# Fitting a minibinder to an MPN family protein

A surface that mixes oily side chains, charges and exposed backbone poses an awkward chemical problem. A binder has to shield the greasy parts from water without leaving polar groups buried and unpaired. Here that surface belonged to a Mov34/MPN/PAD-1 family protein from Alphaproteobacteria, and the binder was 70 residues long. All structures and binding effects described here were predicted by computation, not measured.

Target sequence: MTTFGDEASGRRLVLPPPALAHFARFRQLRCWHREAGGQLFSRLAGPDISIDRVTGPRRSDRRGRHSYVPDRIAEQREIQDLYAEGLHFVGDWHTHPEPRPSPSMTDVASIEDCVRRSGWTAYGFFLVIVGTEPAPNGLYVSFHNGTVSRRLHPEVQHQVPELAAPNSSVRSITPS

Starting binder: GGGWIYNYEEMSIKQLAFFVNSVSPELLDEDFLKKQLELLNKKEPESEEDKKILKKLKKRVKKILKKKQQ

Structure prediction before any mutation:
């Protein structure tokens, strides 16, 4: 579990193991790996925003080495379908082929346009950019609410297992 | 584009009520709540069920907003 925060904003993003695993699956570790992306969803059940579902990429997305153009019709459908499950859109993610990514001007403009077109955000939206290094160092996270645009930084986790090697009996996770 | 954007201004009374009732009040920004109350005051409910939902929703939004302003 990884938490990103900023003392000034008071906004915190919690990335549980399933979300981190999803990002790691799509890291651009080889020169032929294409950019991937998708949407972030939360139940918004507590004072921190936890990412309870990560979607994408979809077969209908247009993906290149340095570009990702989502299928906008499919994205809107995801928002509506997951809303019915109590999951609320809170931002998007995509990969960069660099180890510790920075957002492009286009990346920032895209998430800020999302905020503006929603009318008003209840809590703001997050941009997550996934680099080739493992989380947290390989993740860029920022928060946007129409007046504030701030990078969030990894917080000290109160528990990290010393034994990192997975047990051979661990169930496999099927990607969608 | 707005195709993937969560548009609170276009939500129905039932959708807004579901959202406000399911989200932790601590996450709802004061500016959002003020804007939602303005939008709710302009909504024209189409049924008696919607009228009742709208009335309860306005009361809840006002209650949360007052709590944040203290």
């Amino acid at each position: 579990m990884t938490t990103f925060g900023d003392e000034a904003s008071g906004r915190r993003l919690v990335l549980p193991p399933p979300a981190l695993a999803h990002f790691a699956r799509f890291r651009q570790l080889r020169c032929w790996h294409r950019e991937a992306g998708g949407q972030l969803f939360s139940r918004l059940a507590g004072p921190d925003i936890s990412i309870d579902r990560v979607t994408g990429p979809r077969r209908s997305d247009r993906r290149g080495r340095h570009s990702y153009v989502p299928d906008r019709i499919a994205e809107q459908r995801e928002i509506q379908d997951l809303y019915a499950e109590g999951l609320h859109f809170v931002g998007d993610w995509h990969t960069h082929p660099e180890p510790r990514p920075s957002p492009s001007m286009t990346d920032v403009a895209s998430i800020e346009d999302c905020v503006r077109r929603s009318g008003w955000t209840a809590y703001g939206f997050f941009l997550v950019i996934v680099g080739t290094e493992p989380a947290p160092n390989g993740l860029y996270v920022s928060f946007h609410n129409g007046t504030v645009s701030r990078r969030l930084h990894p917080e000290v986790q109160h528990q990290v297992p010393e034994l990192a090697a997975p047990n051979s009996s661990v169930r496999s996770i099927t990607p969608s | 584009g707005g195709g993937w954007i969560y548009n609170y201004e276009e939500m129905s009374i039932k959708q807004l009520a579901f959202f406000v009732n399911s989200v932790s009040p601590e996450l709802l920004d004061e500016d959002f709540l003020k804007k939602q109350l303005e939008l709710l005051n302009k909504k024209e409910p189409e049924s008696e069920e919607d009228k009742k939902i709208l009335k309860k929703l306005k009361k809840r939004v006002k209650k949360i907003l007052k709590k944040k302003q203290q």

The binder's N-terminal loop lay along the target's helices, its first helix crossed the target's Y83 and H88, and a connecting loop ran past the target's L44 and P47. Its second helix met the target's W120. A script chose the swaps, making each on the running best, which at first was the starting design.

## The connecting loop

In the first trial, the binder bearing L27W was predicted to engage the target less tightly than the running best did. The binder's L27 had nestled against the target's L44, G46, P47 and I49, a largely nonpolar stretch of loop. Tryptophan is also hydrophobic, but much larger and stiffer, so it may have fitted poorly. The variant could not be placed reliably on the target, leaving that explanation tentative. Leucine stayed.

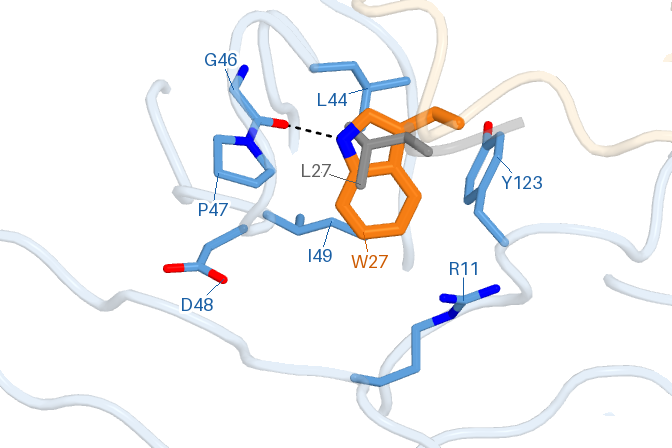
L27W near the target's L44, G46, P47 and I49, with the old side chain in gray, the new one in orange and target residues in blue. These views use one predicted model apiece and draw its polar contacts as dashes; a bond that most other predictions lack is treated as absent in the text.

L27D, compared with the running best, produced much looser predicted binding. Again the docking was uncertain, so the new contacts were unknown. Aspartate is short and charged, and it plausibly paid to shed water while offering the target's L44 and I49 little nonpolar surface. The swap was dropped.

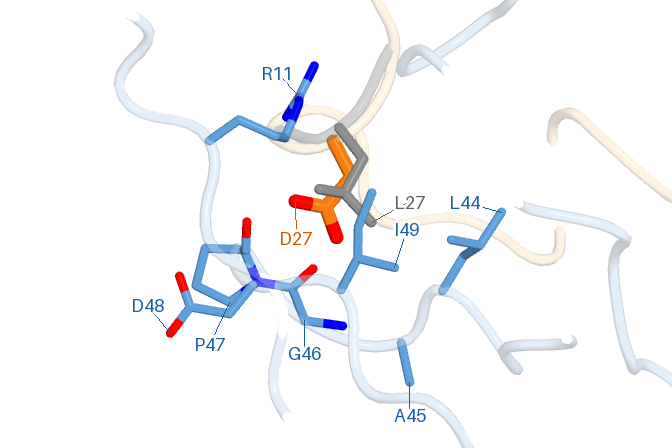
L27D, with the variant laid onto the earlier design's pose near the target's L44, P47 and I49.

## The N-terminal loop and first helix

The W4M+F18V variant was predicted to leave the binder far better able to bind the target. The binder's W4 had made a backbone hydrogen bond to the target's Q76, whereas M4 rested against the target's R117 and S118. In the first helix, F18 had covered the target's Y83 and G86, and the smaller valine kept only Y83.

The binder's I5 also gained contact with the target's I79 and a backbone-to-backbone hydrogen bond with R117. Meanwhile, the binder's Y6 lost its hydrogen bond to the target's H88, and its F19 left the target's A122. A flexible methionine may have helped the loop settle, but with two simultaneous swaps neither could claim the credit. Both entered the new running best.

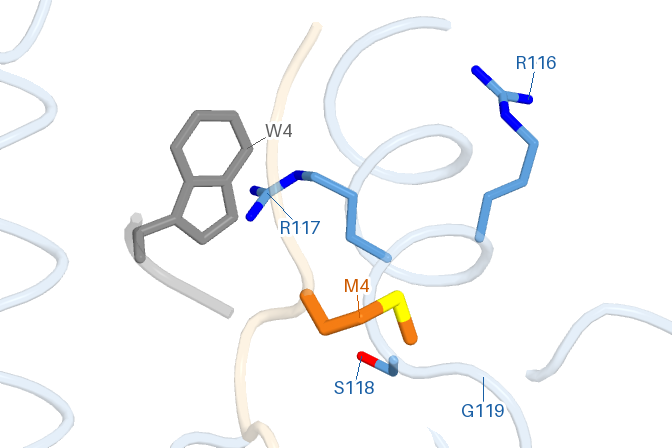
W4M beside the target's R117, S118 and G119, with the old binder laid onto the new pose.

Next came M4A, probably looser in binding than the running best. Alanine only grazed the target's Q76 and R117, giving up methionine's packing against R117 and S118. The binder's I5 lost its backbone bond to the target's R117, although the binder's G3 picked one up. Arginine has a hydrocarbon stem beneath its charged tip, and methionine's reach likely let it use that surface. M4 was kept.

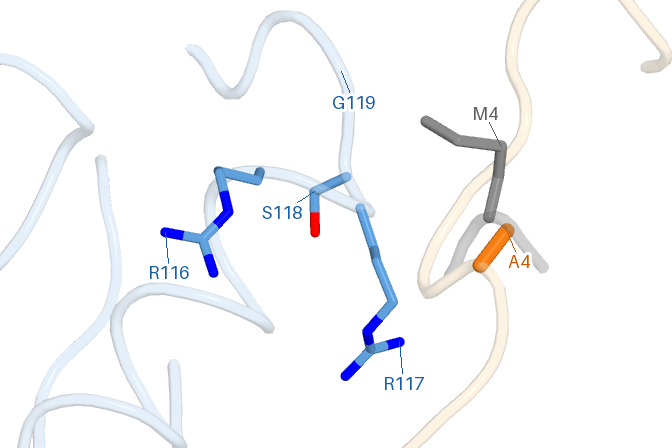
M4A beside the target's R117, S118 and G119.

## The second helix

The binder bearing Q36V was modelled as engaging the target more tightly than the running best did. Its Q36 had had no consistent partner, but valine sat against the target's W120. A compact hydrocarbon side chain is a reasonable match for an indole ring, which may explain the gain.

Other contacts shifted too. The binder's E9 reached the target's W120, its F19 regained the target's A122, and its L27 backbone bonded to the target's R11. The binder's I5 and M11 lost touch with the target's R117 and Y83, respectively. Q36V joined the running best.

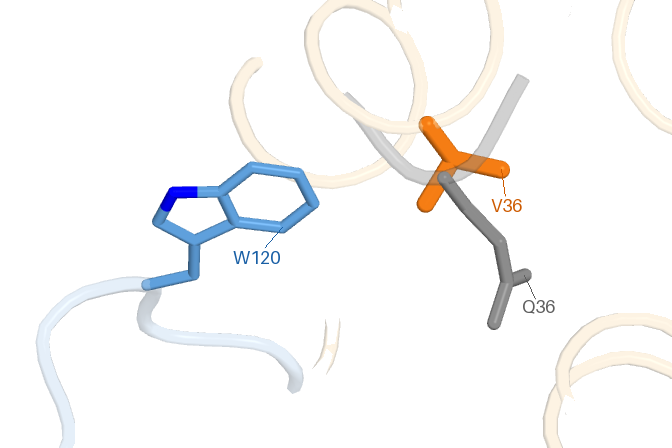
Q36V next to the target's W120.

L39F, one helical turn along, gave much looser computed binding than the running best. Both leucine and phenylalanine lay against the target's W120, so the contacts did not explain the loss. The rigid ring may have crowded its neighbors, but that was only a guess. The binder retained L39.

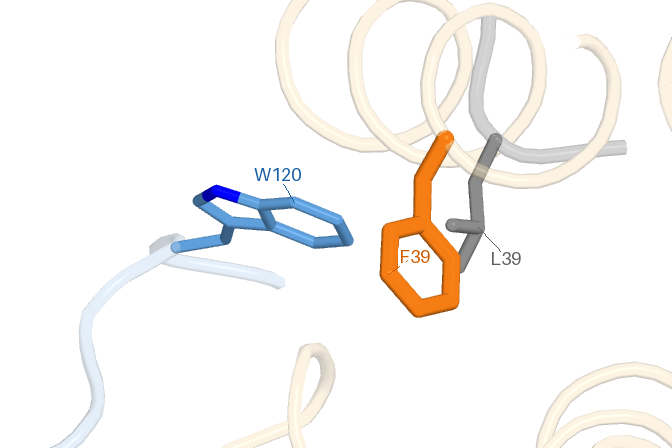
L39F next to the target's W120.

## The approach to the second helix

The D29M variant was expected to leave the binder better able to bind. In the starting design, the binder's D29 had formed a salt bridge with the target's R11, but in the running best only its backbone-to-backbone hydrogen bond with the target's A122 remained. Methionine preserved that bond and spread across the target's T121, A122, Y123 and N145. It apparently replaced an idle charge with useful packing, and it was carried forward.

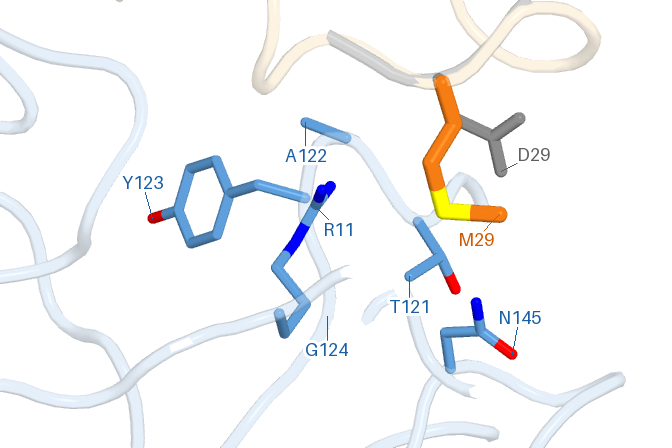
D29M among the target's T121, A122, Y123 and N145.

M29I followed, and its binding was probably indistinguishable from that of the running best. Isoleucine touched the same target residues and held the same backbone bond. Since a branched side chain did as well as an unbranched one, nonpolar bulk seemed to matter more here than exact shape. M29 stayed in place.

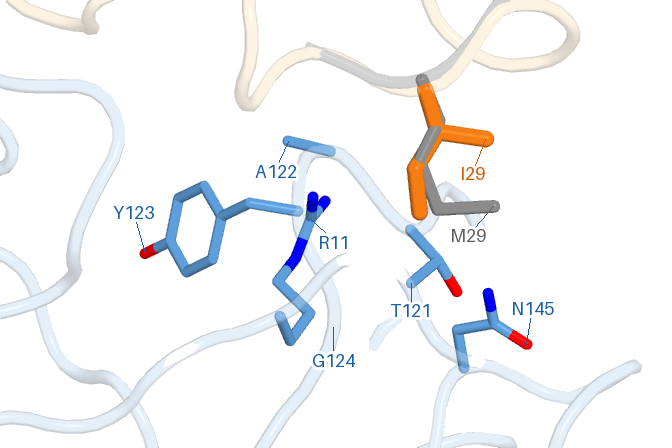
M29I among the target's T121, A122, Y123 and N145.

## The N-terminal and connecting loops

The binder bearing G3W was predicted to hold the target far less tightly than the running best did. Its G3 had merely brushed the target's R117, while tryptophan pressed against Q76, I79, F89, C114 and R117 on the target. Yet the binder's I5 lost its contact with I79. The ring may have displaced that neighbor, or the loop may have needed glycine's freedom to bend. Despite its broader footprint, the swap was discarded.

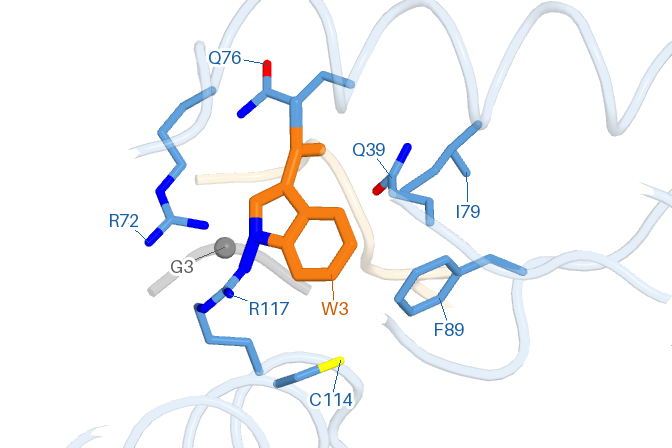
G3W near the target's Q76, I79, F89, C114 and R117, with the old binder laid onto the new pose.

G3Q+L27E, set against the running best, produced much looser predicted binding. No dependable bound arrangement emerged, so nothing could be said about the new contacts. A charge in place of the binder's L27 echoed L27D, but the loss of its G3 could also have contributed. Neither swap was kept.

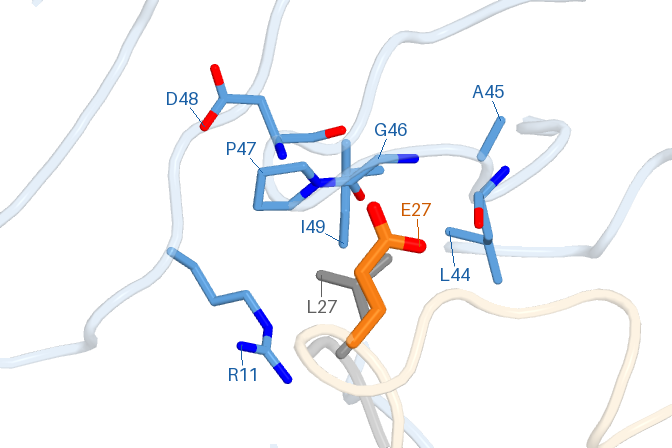
L27E, with the variant laid onto the earlier design's pose near the target's R11, L44, P47 and I49.

## The face of the first helix

The F19L variant was predicted to be far less able to bind the target. The binder's F19 had packed against the target's Y83, H88 and A122, while leucine was left with just a backbone hydrogen bond to Y83. The binder's M11 and Q15 gained contacts with that tyrosine, but its E9 and E26 lost the target's W120 and P47, and its L27 lost the bond to the target's R11. Leucine seemed unable to stand in for the broad, flat ring, and F19 remained.

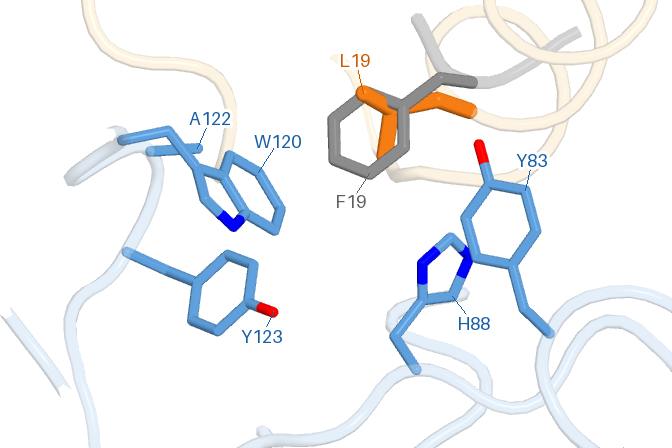
F19L near the target's Y83, H88 and A122.

Then came F19M, probably much looser than the running best. Methionine reached the target's Y83 and H88 but missed A122. The binder's M11 and Q15 again met the target's Y83, while its E26 and M29 slipped off the target's P47 and N145. With both nonaromatic substitutes faring badly, phenylalanine's shape and aromatic character looked important, and it was retained.

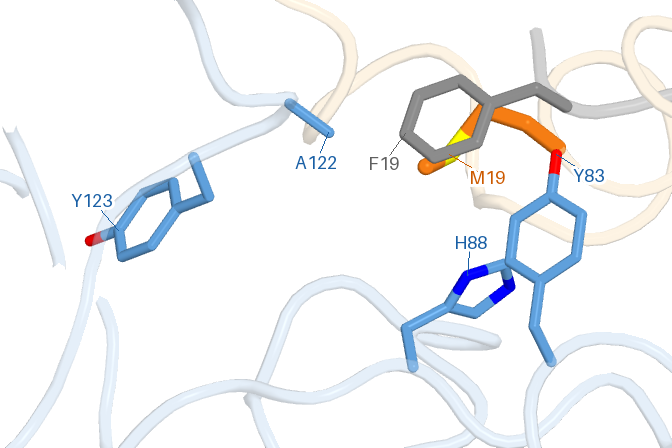
F19M near the target's Y83, H88 and A122.

## The loops flanking the first helix

The binder bearing E9L+L27F was computed to engage the target far less tightly than the running best did. Its E9 had leaned on the target's W120, but leucine found no lasting contact. At position 27, phenylalanine still touched the target's L44, P47 and I49, yet lost both the packing and the backbone bond with R11. The binder's E26 and M29 also lost the target's P47 and N145. The ring may have shifted the loop, though the blame could not be divided between the swaps. Both were dropped.

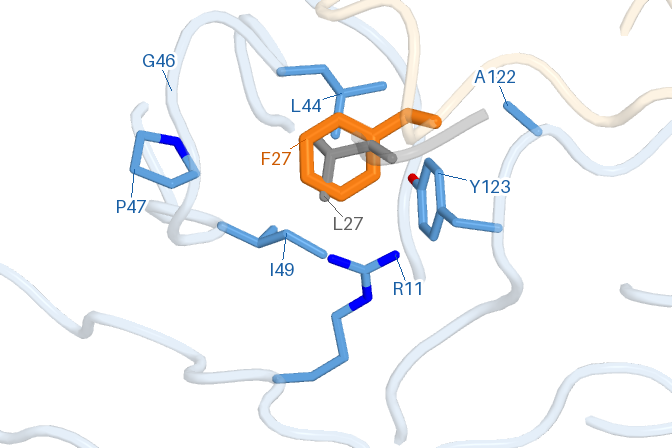
L27F near the target's R11, L44, P47 and I49.

L27Q yielded looser predicted binding than the running best. Glutamine hydrogen-bonded to the backbone of the target's G46 and P47 and still touched I49, but gave up leucine's packing on R11, L44 and P47 and its backbone bond to R11. The new polar bonds apparently did not repay those losses, so L27 stayed.

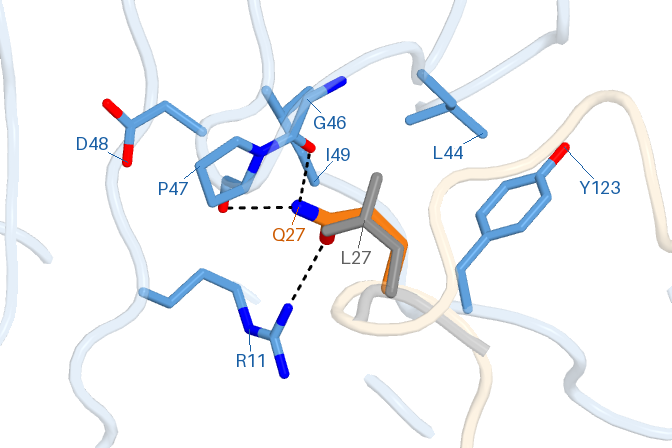
L27Q near the target's L44, G46, P47 and I49.

The E9R variant was thought to leave the binder about as able to bind as before. Both glutamate and arginine lay against the target's W120. Reversing the charge mattered little, suggesting that the contact relied on the hydrocarbon stem they share. The running best kept E9.

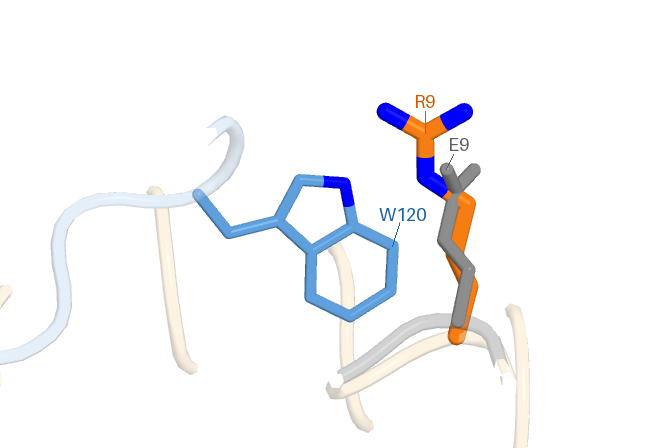
E9R next to the target's W120.

## The assembled interface

The best design overall carried W4M+F18V+D29M+Q36V. It had a confidently modelled interface and was predicted to bind far better than the starting design.

Final binder: GGGMIYNYEEMSIKQLAVFVNSVSPELLMEDFLKKVLELLNKKEPESEEDKKILKKLKKRVKKILKKKQQ

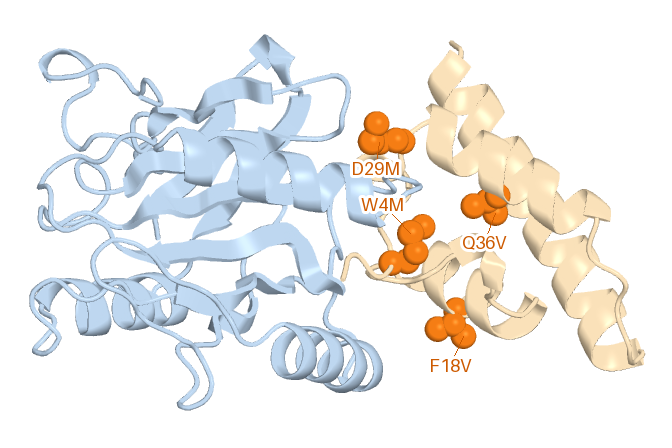
The whole final complex, with the target in pale blue, the binder in pale orange and the side chains that differ from the start as orange spheres.

## What this target wants

The predictions favored well-fitted nonpolar side chains alongside backbone hydrogen bonds. The binder's F19 suited the target's Y83, H88 and A122, and its L27 suited the target's L44, P47 and I49. Binder position 29 took methionine or isoleucine across the target's T121 to Y123, with its backbone bonded to A122. Around the target's W120, the favored binder residues were V36 and L39, alongside the untested Y8, F32 and K35, while position 9 accepted either charge. At binder position 4, methionine was preferred to alanine.

The predictions argued against polar, charged or oversized side chains at binder position 27, against leucine or methionine at 19, and against tryptophan at 3 or phenylalanine at 39. Extra bulk did not reliably help, and the favored designs added nonpolar contact at positions 29 and 36, where polar side chains had been doing little.